A lysine at the very tip of the target's chain marked one edge of the binding site, beside a strand surface of aromatic rings and arginines. The target was a DUF4829 domain-containing protein from an unclassified Clostridium, possibly just one domain of it, and the binder was a nanobody. Every structure and binding effect here was predicted by computer, and none was measured.

The target sequence: MKKLISILISIFLLGNVIYYKHNINMCKDMNYAVNRFFTEGIFNKYKLYKIDSKNVYFSNGEISFLKISGISYNSPYREVTYRVLVKKDSKGIWKIERVYEDNAFEK

The starting nanobody: QVQLVESGGGLVQPGGSLRLSCAASGFTYTPDLWGWYRQAPGKQRELVARFFLGIIPEYADSVKGRFTISGDNAKNTVYLQMNSLKPEDTAVYYCNAEYKRGGPYDDGEDYWGQGTQVTVSS

Co-folded model of the target and the binder:
Amino acid sequence: MKKLISILISIFLLGNVIYYKHNINMCKDMNYAVNRFFTEGIFNKYKLYKIDSKNVYFSNGEISFLKISGISYNSPYREVTYRVLVKKDSKGIWKIERVYEDNAFEK
Amino acid sequence: QVQLVESGGGLVQPGGSLRLSCAASGFTYTPDLWGWYRQAPGKQRELVARFFLGIIPEYADSVKGRFTISGDNAKNTVYLQMNSLKPEDTAVYYCNAEYKRGGPYDDGEDYWGQGTQVTVSS
């Protein structure tokens, strides 16, 4: 009984590690990394129902700066625009480094 | 203490030029975002130009083609070259700097200068 439970726990942990590594490897595609960041997460204050537009302002293969628009998943559920800095790490994985809100009129 | 110091404002005739400077002191690294804003009497403050990461400029439609933002990272300074000035450009111009270090959910810190007056009149 204890040996079977230990084996099942080990399989579960291994499965979670494999799943985690797969999702990290998918972020070697910049578009995947950006889409994932803006559409997933329980406490994601930048969450969108989907990305309606994506415009690349600058890209050199290591750093990209993008303009992202979509309807916010958070109240008041309006079209919002973000400017996004993404960087590729030493393993080739793209990560969102900074998000800038379009609040120029409120400053 | 972070301080932003604007300079270069003044009185100029229509069609003239001015160059504003904004120097940041009290930090050891460059702001993530520089901004120039302006406020005319009785109006809301408006964005004039933004300079993301010292690389990517954005301009308000009213100043495109006339104003140019640039920077010197070594001096922690941003500039606004204002050409073909119009009376409508008369305002107090404010420098803004944002510092974000903790990833995408870091709200960062905003710093503002005290403003420099630009007056364009015949």

Residues were numbered sequentially along each chain, without an antibody numbering scheme. All substitutions were in the binder, and each mutant was compared with the working design, the best one so far.

## Positions 52 and 104

With F to Y at position 52 and P to V at position 104, predicted binding was unchanged. In CDR2, the new ring lay against the target's F65, R83 and Y100, like the old one. In CDR3, valine kept proline's contacts with target F37 and I96 and reached E97, R98 and V99, but lost a backbone hydrogen bond to Y46. The starting nanobody remained the working design.

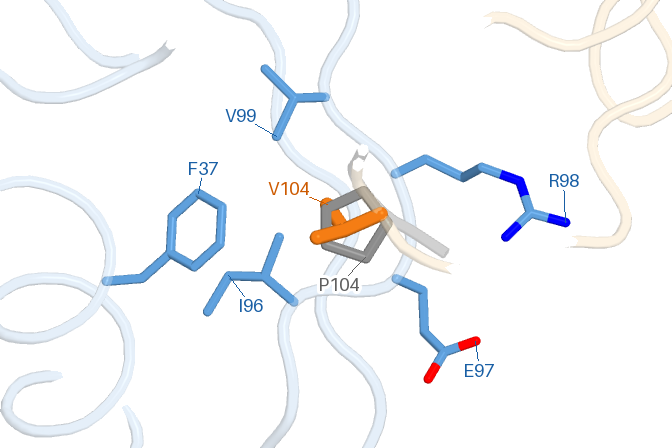
P to V at position 104 near target F37, I96 and R98, with the old side chain gray, the new one orange and target residues blue. Here and below, any dashes link polar atoms that lie close in one sampled model; a bond that most other predictions lack is treated as absent in the text.

## Position 104 alone

P to V at position 104, by itself, left predicted affinity about level. Valine again gave up the hydrogen bond to target Y46 while touching more of the neighboring strand, perhaps an even trade.

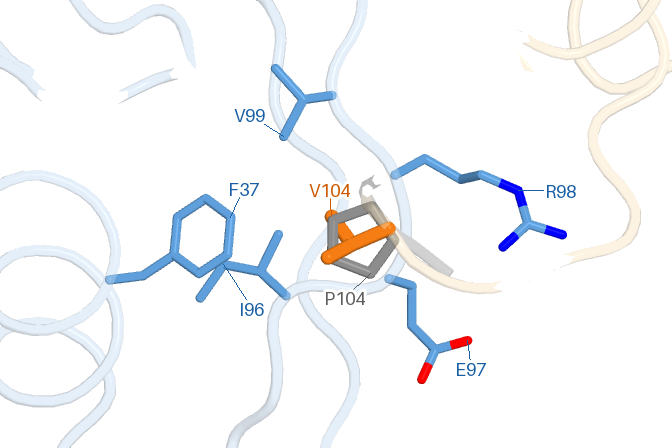
P to V at position 104, with target F37, I96 and R98.

## Positions 32 and 52

A mutant combining D to Q at position 32 with F to S at position 52 was far less likely to bind, by the model, and could not be placed reliably. Glutamine lacked the charge that let D32, in CDR1, form a salt bridge with target R98, and serine lacked the ring. Either loss could have been responsible.

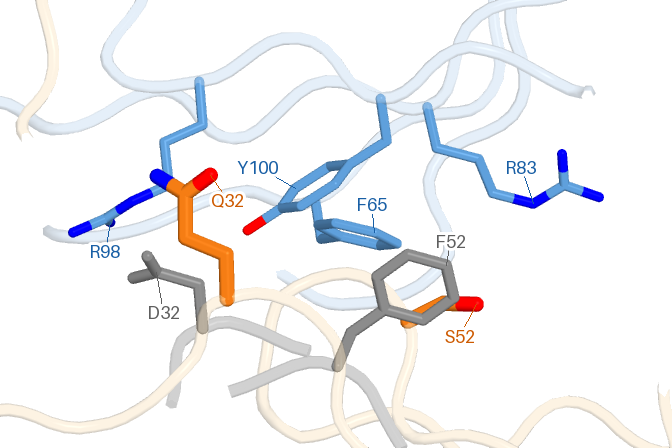
D to Q at position 32 and F to S at position 52, laid onto the earlier pose beside target F65, R83, R98 and Y100.

## Positions 32 and 52 again

Predicted affinity fell sharply with D to Y at position 32 and F to A at position 52. No dependable pose emerged. The same charge and ring were missing, and a new ring in CDR1 apparently could not compensate.

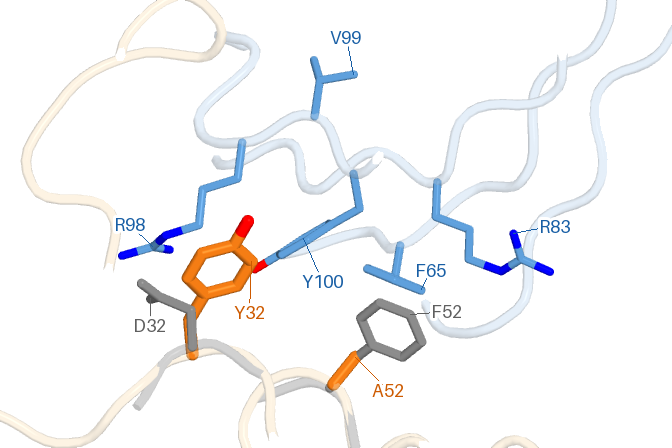
D to Y at position 32 and F to A at position 52, laid onto the earlier pose beside target F65, R83, R98 and Y100.

## Positions 33 and 105

L to F at position 33, with Y to V at position 105, underperformed badly in silico. The binder's L33 had rested on target Y100, while its Y105 had lain against target F37, N44, K45 and Y46, hydrogen bonding to N44. Without a trustworthy pose, crowding at one site could not be distinguished from lost packing at the other.

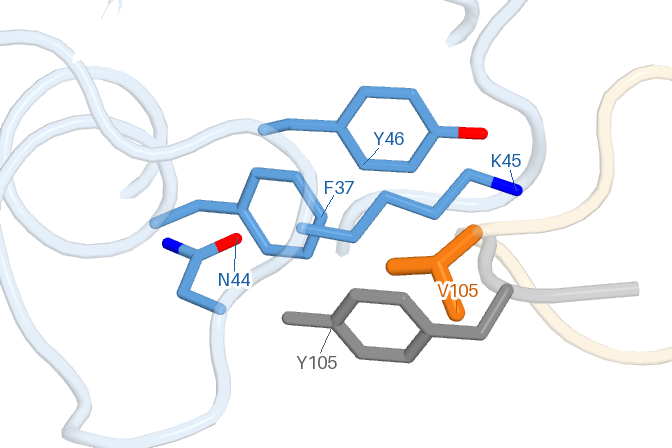
Y to V at position 105, with target F37, N44, K45 and Y46.

## Positions 58 and 98

After E to M at position 58 and E to Y at position 98, predicted binding was reduced. The glutamates had formed salt bridges with target R83 and K107, respectively. Their replacements appeared in a different pose, methionine against target I71 and Y77, tyrosine against Y49 and K50. The acids may have helped orient the nanobody on this positively charged surface.

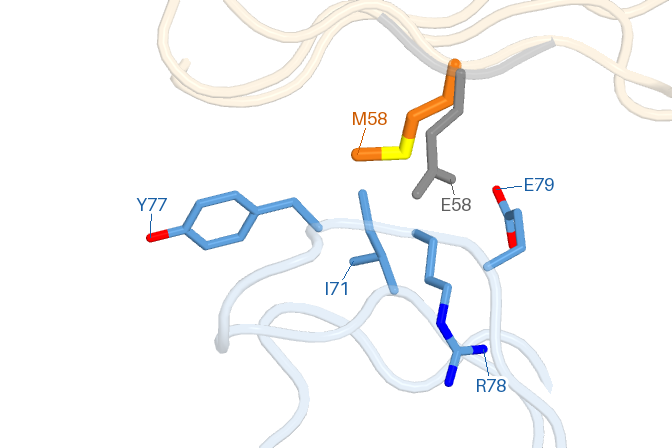
E to M at position 58 near target I71 and Y77, with the old binder laid onto the new pose.

## Positions 53 and 96

L to F at position 53 and N to H at position 96 together made little difference to predicted affinity. Phenylalanine extended leucine's contact with target L85 to F65 and Y100. Histidine lost asparagine's hydrogen bond to target K107, which also slipped away from the binder's Y37, E98 and W112. Gains and losses may have canceled.

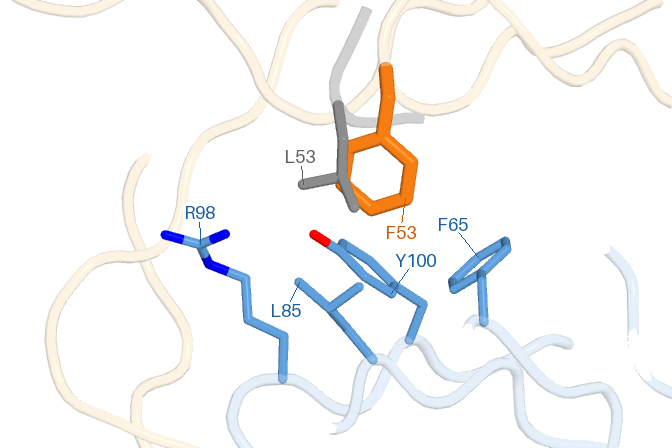
L to F at position 53, with target F65, L85 and Y100.

## Position 52 alone

The mutant with only F to Y at position 52 was about as likely to bind as the working design, by the model. Its ring still met target F65, R83 and Y100, so the hydroxyl seemed tolerated. Elsewhere, the binder gained contact with target F105 and lost some polar links to K107.

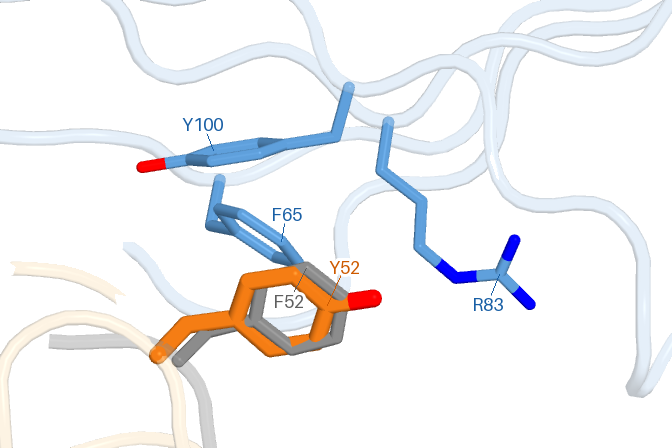
F to Y at position 52, with target F65, R83 and Y100.

## Positions 32 and 107

Pairing D to Y at position 32 with D to G at position 107 greatly reduced predicted binding. The model found no convincing placement. These aspartates had paired with target R98 and K45, respectively, so their loss again suggested that complementary charge mattered, without showing which mattered more.

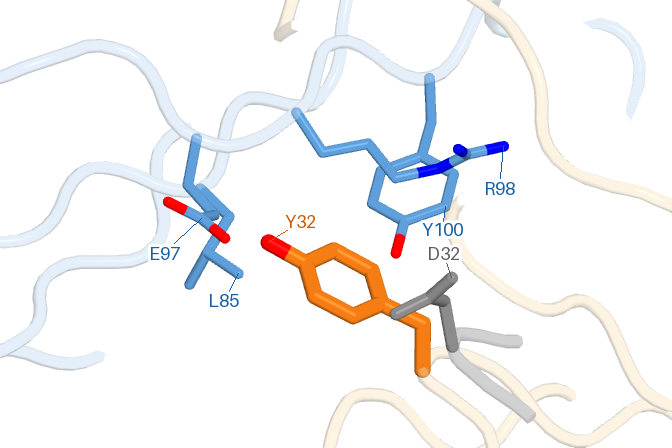
D to Y at position 32, with target L85, R98 and Y100.

## Positions 52 and 105

With F to N at position 52 and Y to K at position 105, predicted affinity dropped steeply. The pose became uncertain. Both substitutions removed rings from the interface, and the lysine may also have been repelled by target K45.

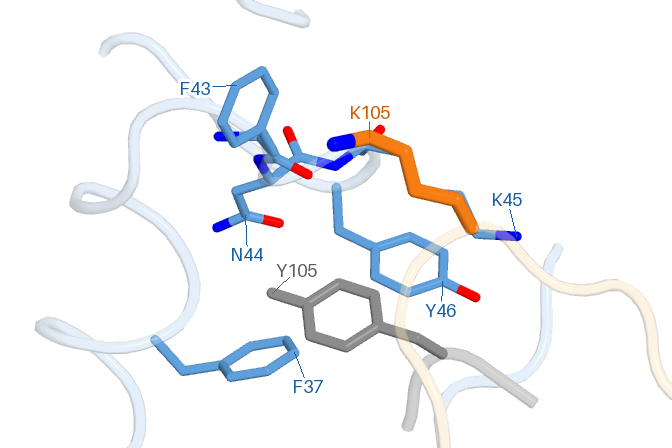
Y to K at position 105, laid onto the earlier pose beside target F37, N44, K45 and Y46.

## Positions 52 and 53

F to Y at position 52, with L to G at position 53, outperformed the working design in silico. Tyrosine kept the ring's usual partners, while glycine only grazed target L85 and Y100. The pose shifted, the binder's D32 gained a backbone hydrogen bond with target Y100, and its R50 exchanged an awkward proximity to target R83 for a salt bridge with D102.

Since tyrosine alone had been neutral, the gain probably came from glycine or the combination, perhaps by letting CDR2 settle differently. Both substitutions were carried forward.

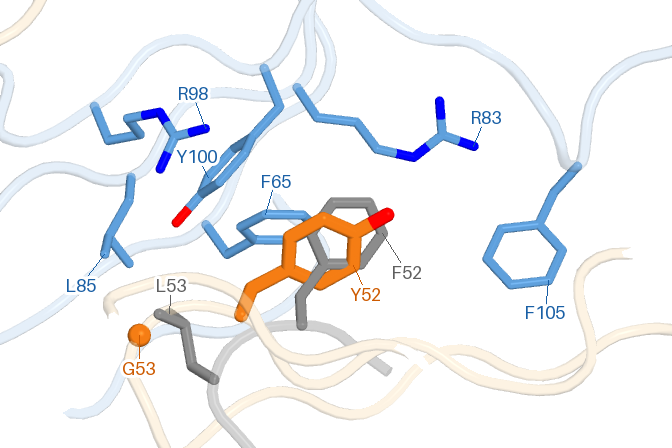
F to Y at position 52 and L to G at position 53, with target F65, R83, L85 and Y100.

## Position 105

Y to S at position 105 left predicted binding essentially unchanged. Serine gave up the ring's packing around target F37 and Y46 and the hydrogen bond to N44, making only a backbone hydrogen bond to K45. A well-connected side chain thus appeared dispensable here, which cast doubt on ring loss at 105 as the cause of the earlier drops. The working design kept its tyrosine.

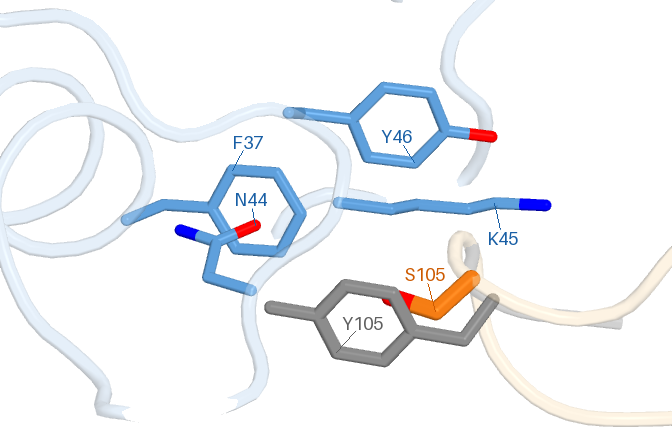
Y to S at position 105, with target F37, N44, K45 and Y46.

## Positions 56 and 104

Predicted affinity rose with I to F at position 56 and P to V at position 104. In CDR2, isoleucine had touched target F58 and F65, whereas phenylalanine lay against Y57 and F65. Valine met target F37 and R98, and the binder's framework Y37 and R45 engaged target K107. Valine's earlier neutrality hinted that the new ring among aromatic neighbors was responsible, though the background had since changed. Both substitutions joined the working design.

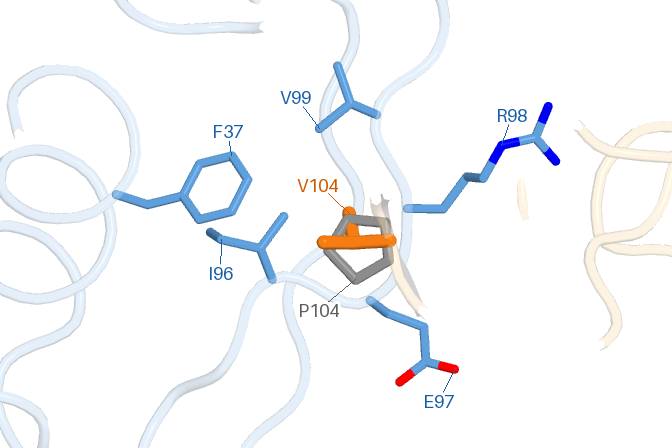
P to V at position 104, with target F37, I96 and R98.

## Positions 52 and 106

Y to A at position 52 and D to S at position 106 made the nanobody far less likely to bind, by the model. No reliable pose remained. The binder's Y52 had covered target F65, R83 and Y100 and hydrogen bonded to R83, whereas its D106 had no steady partner. The missing ring was therefore the likelier cause, although a change in CDR3 shape could not be excluded.

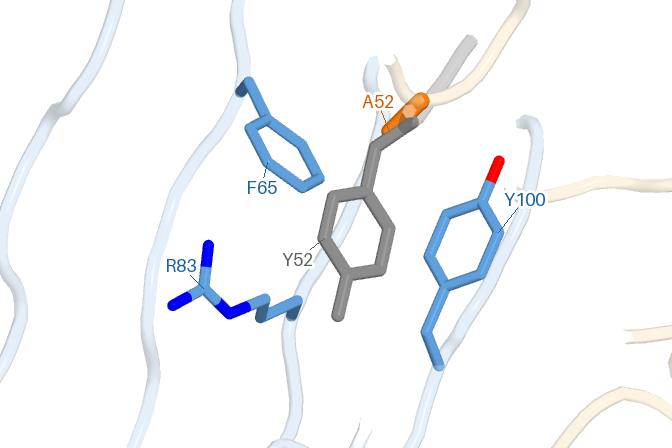
Y to A at position 52, with target F65, R83 and Y100.

## Position 108

Predicted binding was improved by G to P at position 108. Glycine had made no lasting contact, but proline pressed against target R98, and the binder's N96 gained packing with target K107. Proline restricts backbone motion, so it may also have steadied CDR3. This mutant became the working design.

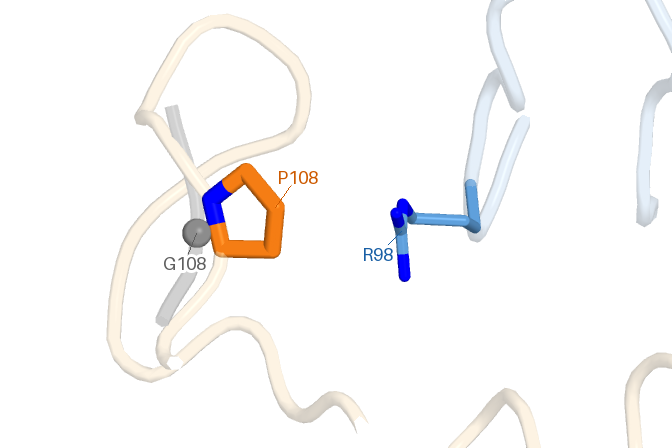
G to P at position 108, with target R98.

## Positions 33 and 105 again

The mutant carrying L to F at position 33 and Y to W at position 105 underperformed in silico. Phenylalanine reached beyond target Y100 to F65 and R83, the pose shifted, and the binder's Y52 stopped packing against R83. Tryptophan stayed near target F37 and Y46 but lost the hydrogen bond to N44. The ring at 33 may have competed with Y52 for space, but neither substitution was tested alone.

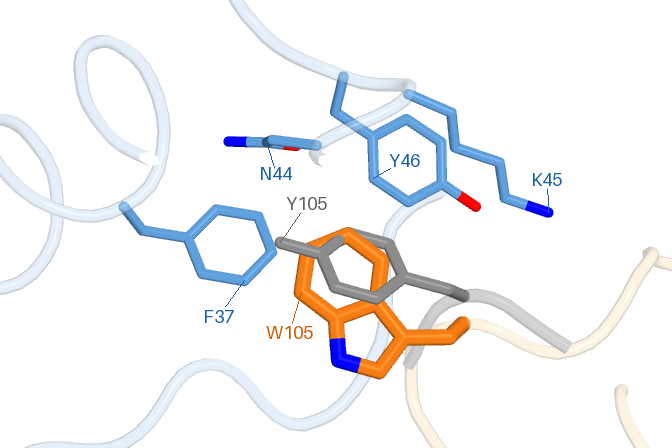
Y to W at position 105, with target F37, N44, K45 and Y46.

## Position 56

F to H at position 56 sent predicted affinity sharply down. Histidine still touched target Y57 and F65, but the binder's I55 lost contact with target L85, and its E58 lost a salt bridge with target K67. A smaller, more polar ring probably suited this hydrophobic patch poorly, even with the same neighbors.

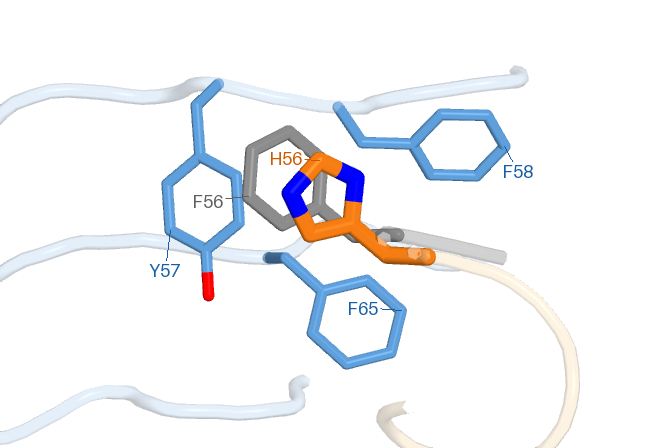
F to H at position 56, with target Y57, F58 and F65.

## Positions 55 and 100

With I to L at position 55 and K to Y at position 100, the nanobody was less likely to bind, by the model. Isoleucine had nestled among target F58, I63 and L85, while leucine merely brushed I63. Tyrosine removed a positive charge near target R98 and contacted R98, V99 and Y100, but the binder's E98 and E58 lost salt bridges with target R98 and K67. These losses may have outweighed the relief from repulsion.

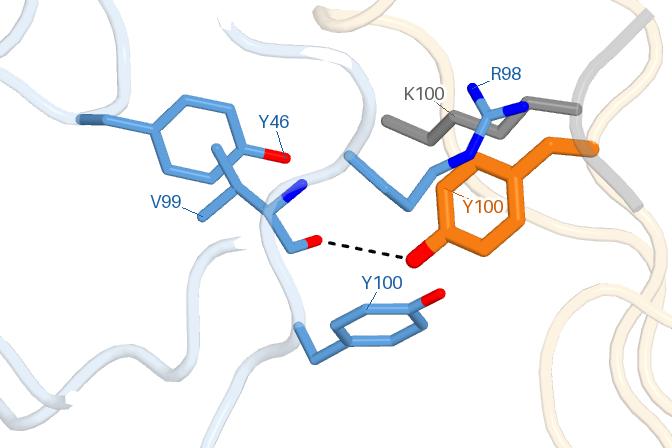
K to Y at position 100, with target R98, V99 and Y100.

## Positions 52 and 56

Y to T at position 52, with F to Y at position 56, strongly reduced predicted binding. Threonine still touched target F65 and Y100 but lost both packing and hydrogen bonding with R83. Tyrosine at 56 stayed against target Y57 and F65, while the binder's I55 lost contact with target I63 and L85. Ring loss at 52 and added polarity at 56 were both plausible causes.

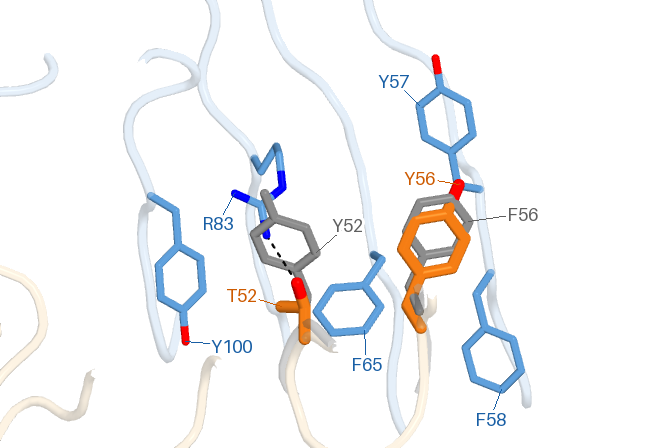
Y to T at position 52 and F to Y at position 56, with target Y57, F65, R83 and Y100.

## The resulting design

The best design carried F to Y at position 52, L to G at 53, I to F at 56, P to V at 104 and G to P at 108. It far outperformed the starting nanobody in silico, with a confidently modelled interface.

Its sequence: QVQLVESGGGLVQPGGSLRLSCAASGFTYTPDLWGWYRQAPGKQRELVARFYGGIFPEYADSVKGRFTISGDNAKNTVYLQMNSLKPEDTAVYYCNAEYKRGGVYDDPEDYWGQGTQVTVSS

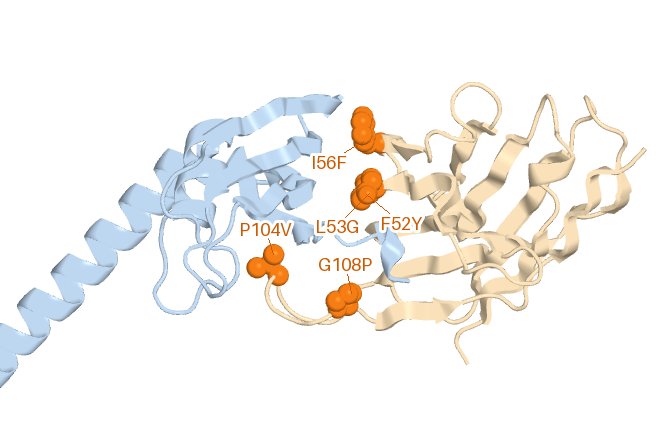
The final complex, with the target pale blue, the binder pale orange and side chains differing from the start as orange spheres.

The predictions favored a hydrophobic CDR2 face: an aromatic residue at 52 against target F65, R83 and Y100, isoleucine at 55 among target F58, I63 and L85, and phenylalanine at 56 beside target Y57 and F65. Glycine at 53 was favored alongside tyrosine at 52, as was proline at 108 against target R98. Position 104 accepted proline or valine, and 105 accepted tyrosine or serine.

Around that face, the predictions favored keeping the binder's acids opposite the target's positive charges: D32 by R98, E58 by K67 and R83, E98 by R98 and K107, and D107 by K45. They argued most directly against histidine at 56. On the weaker evidence of paired substitutions, they also argued against removing those acids, losing the ring at 52, or placing phenylalanine at 33.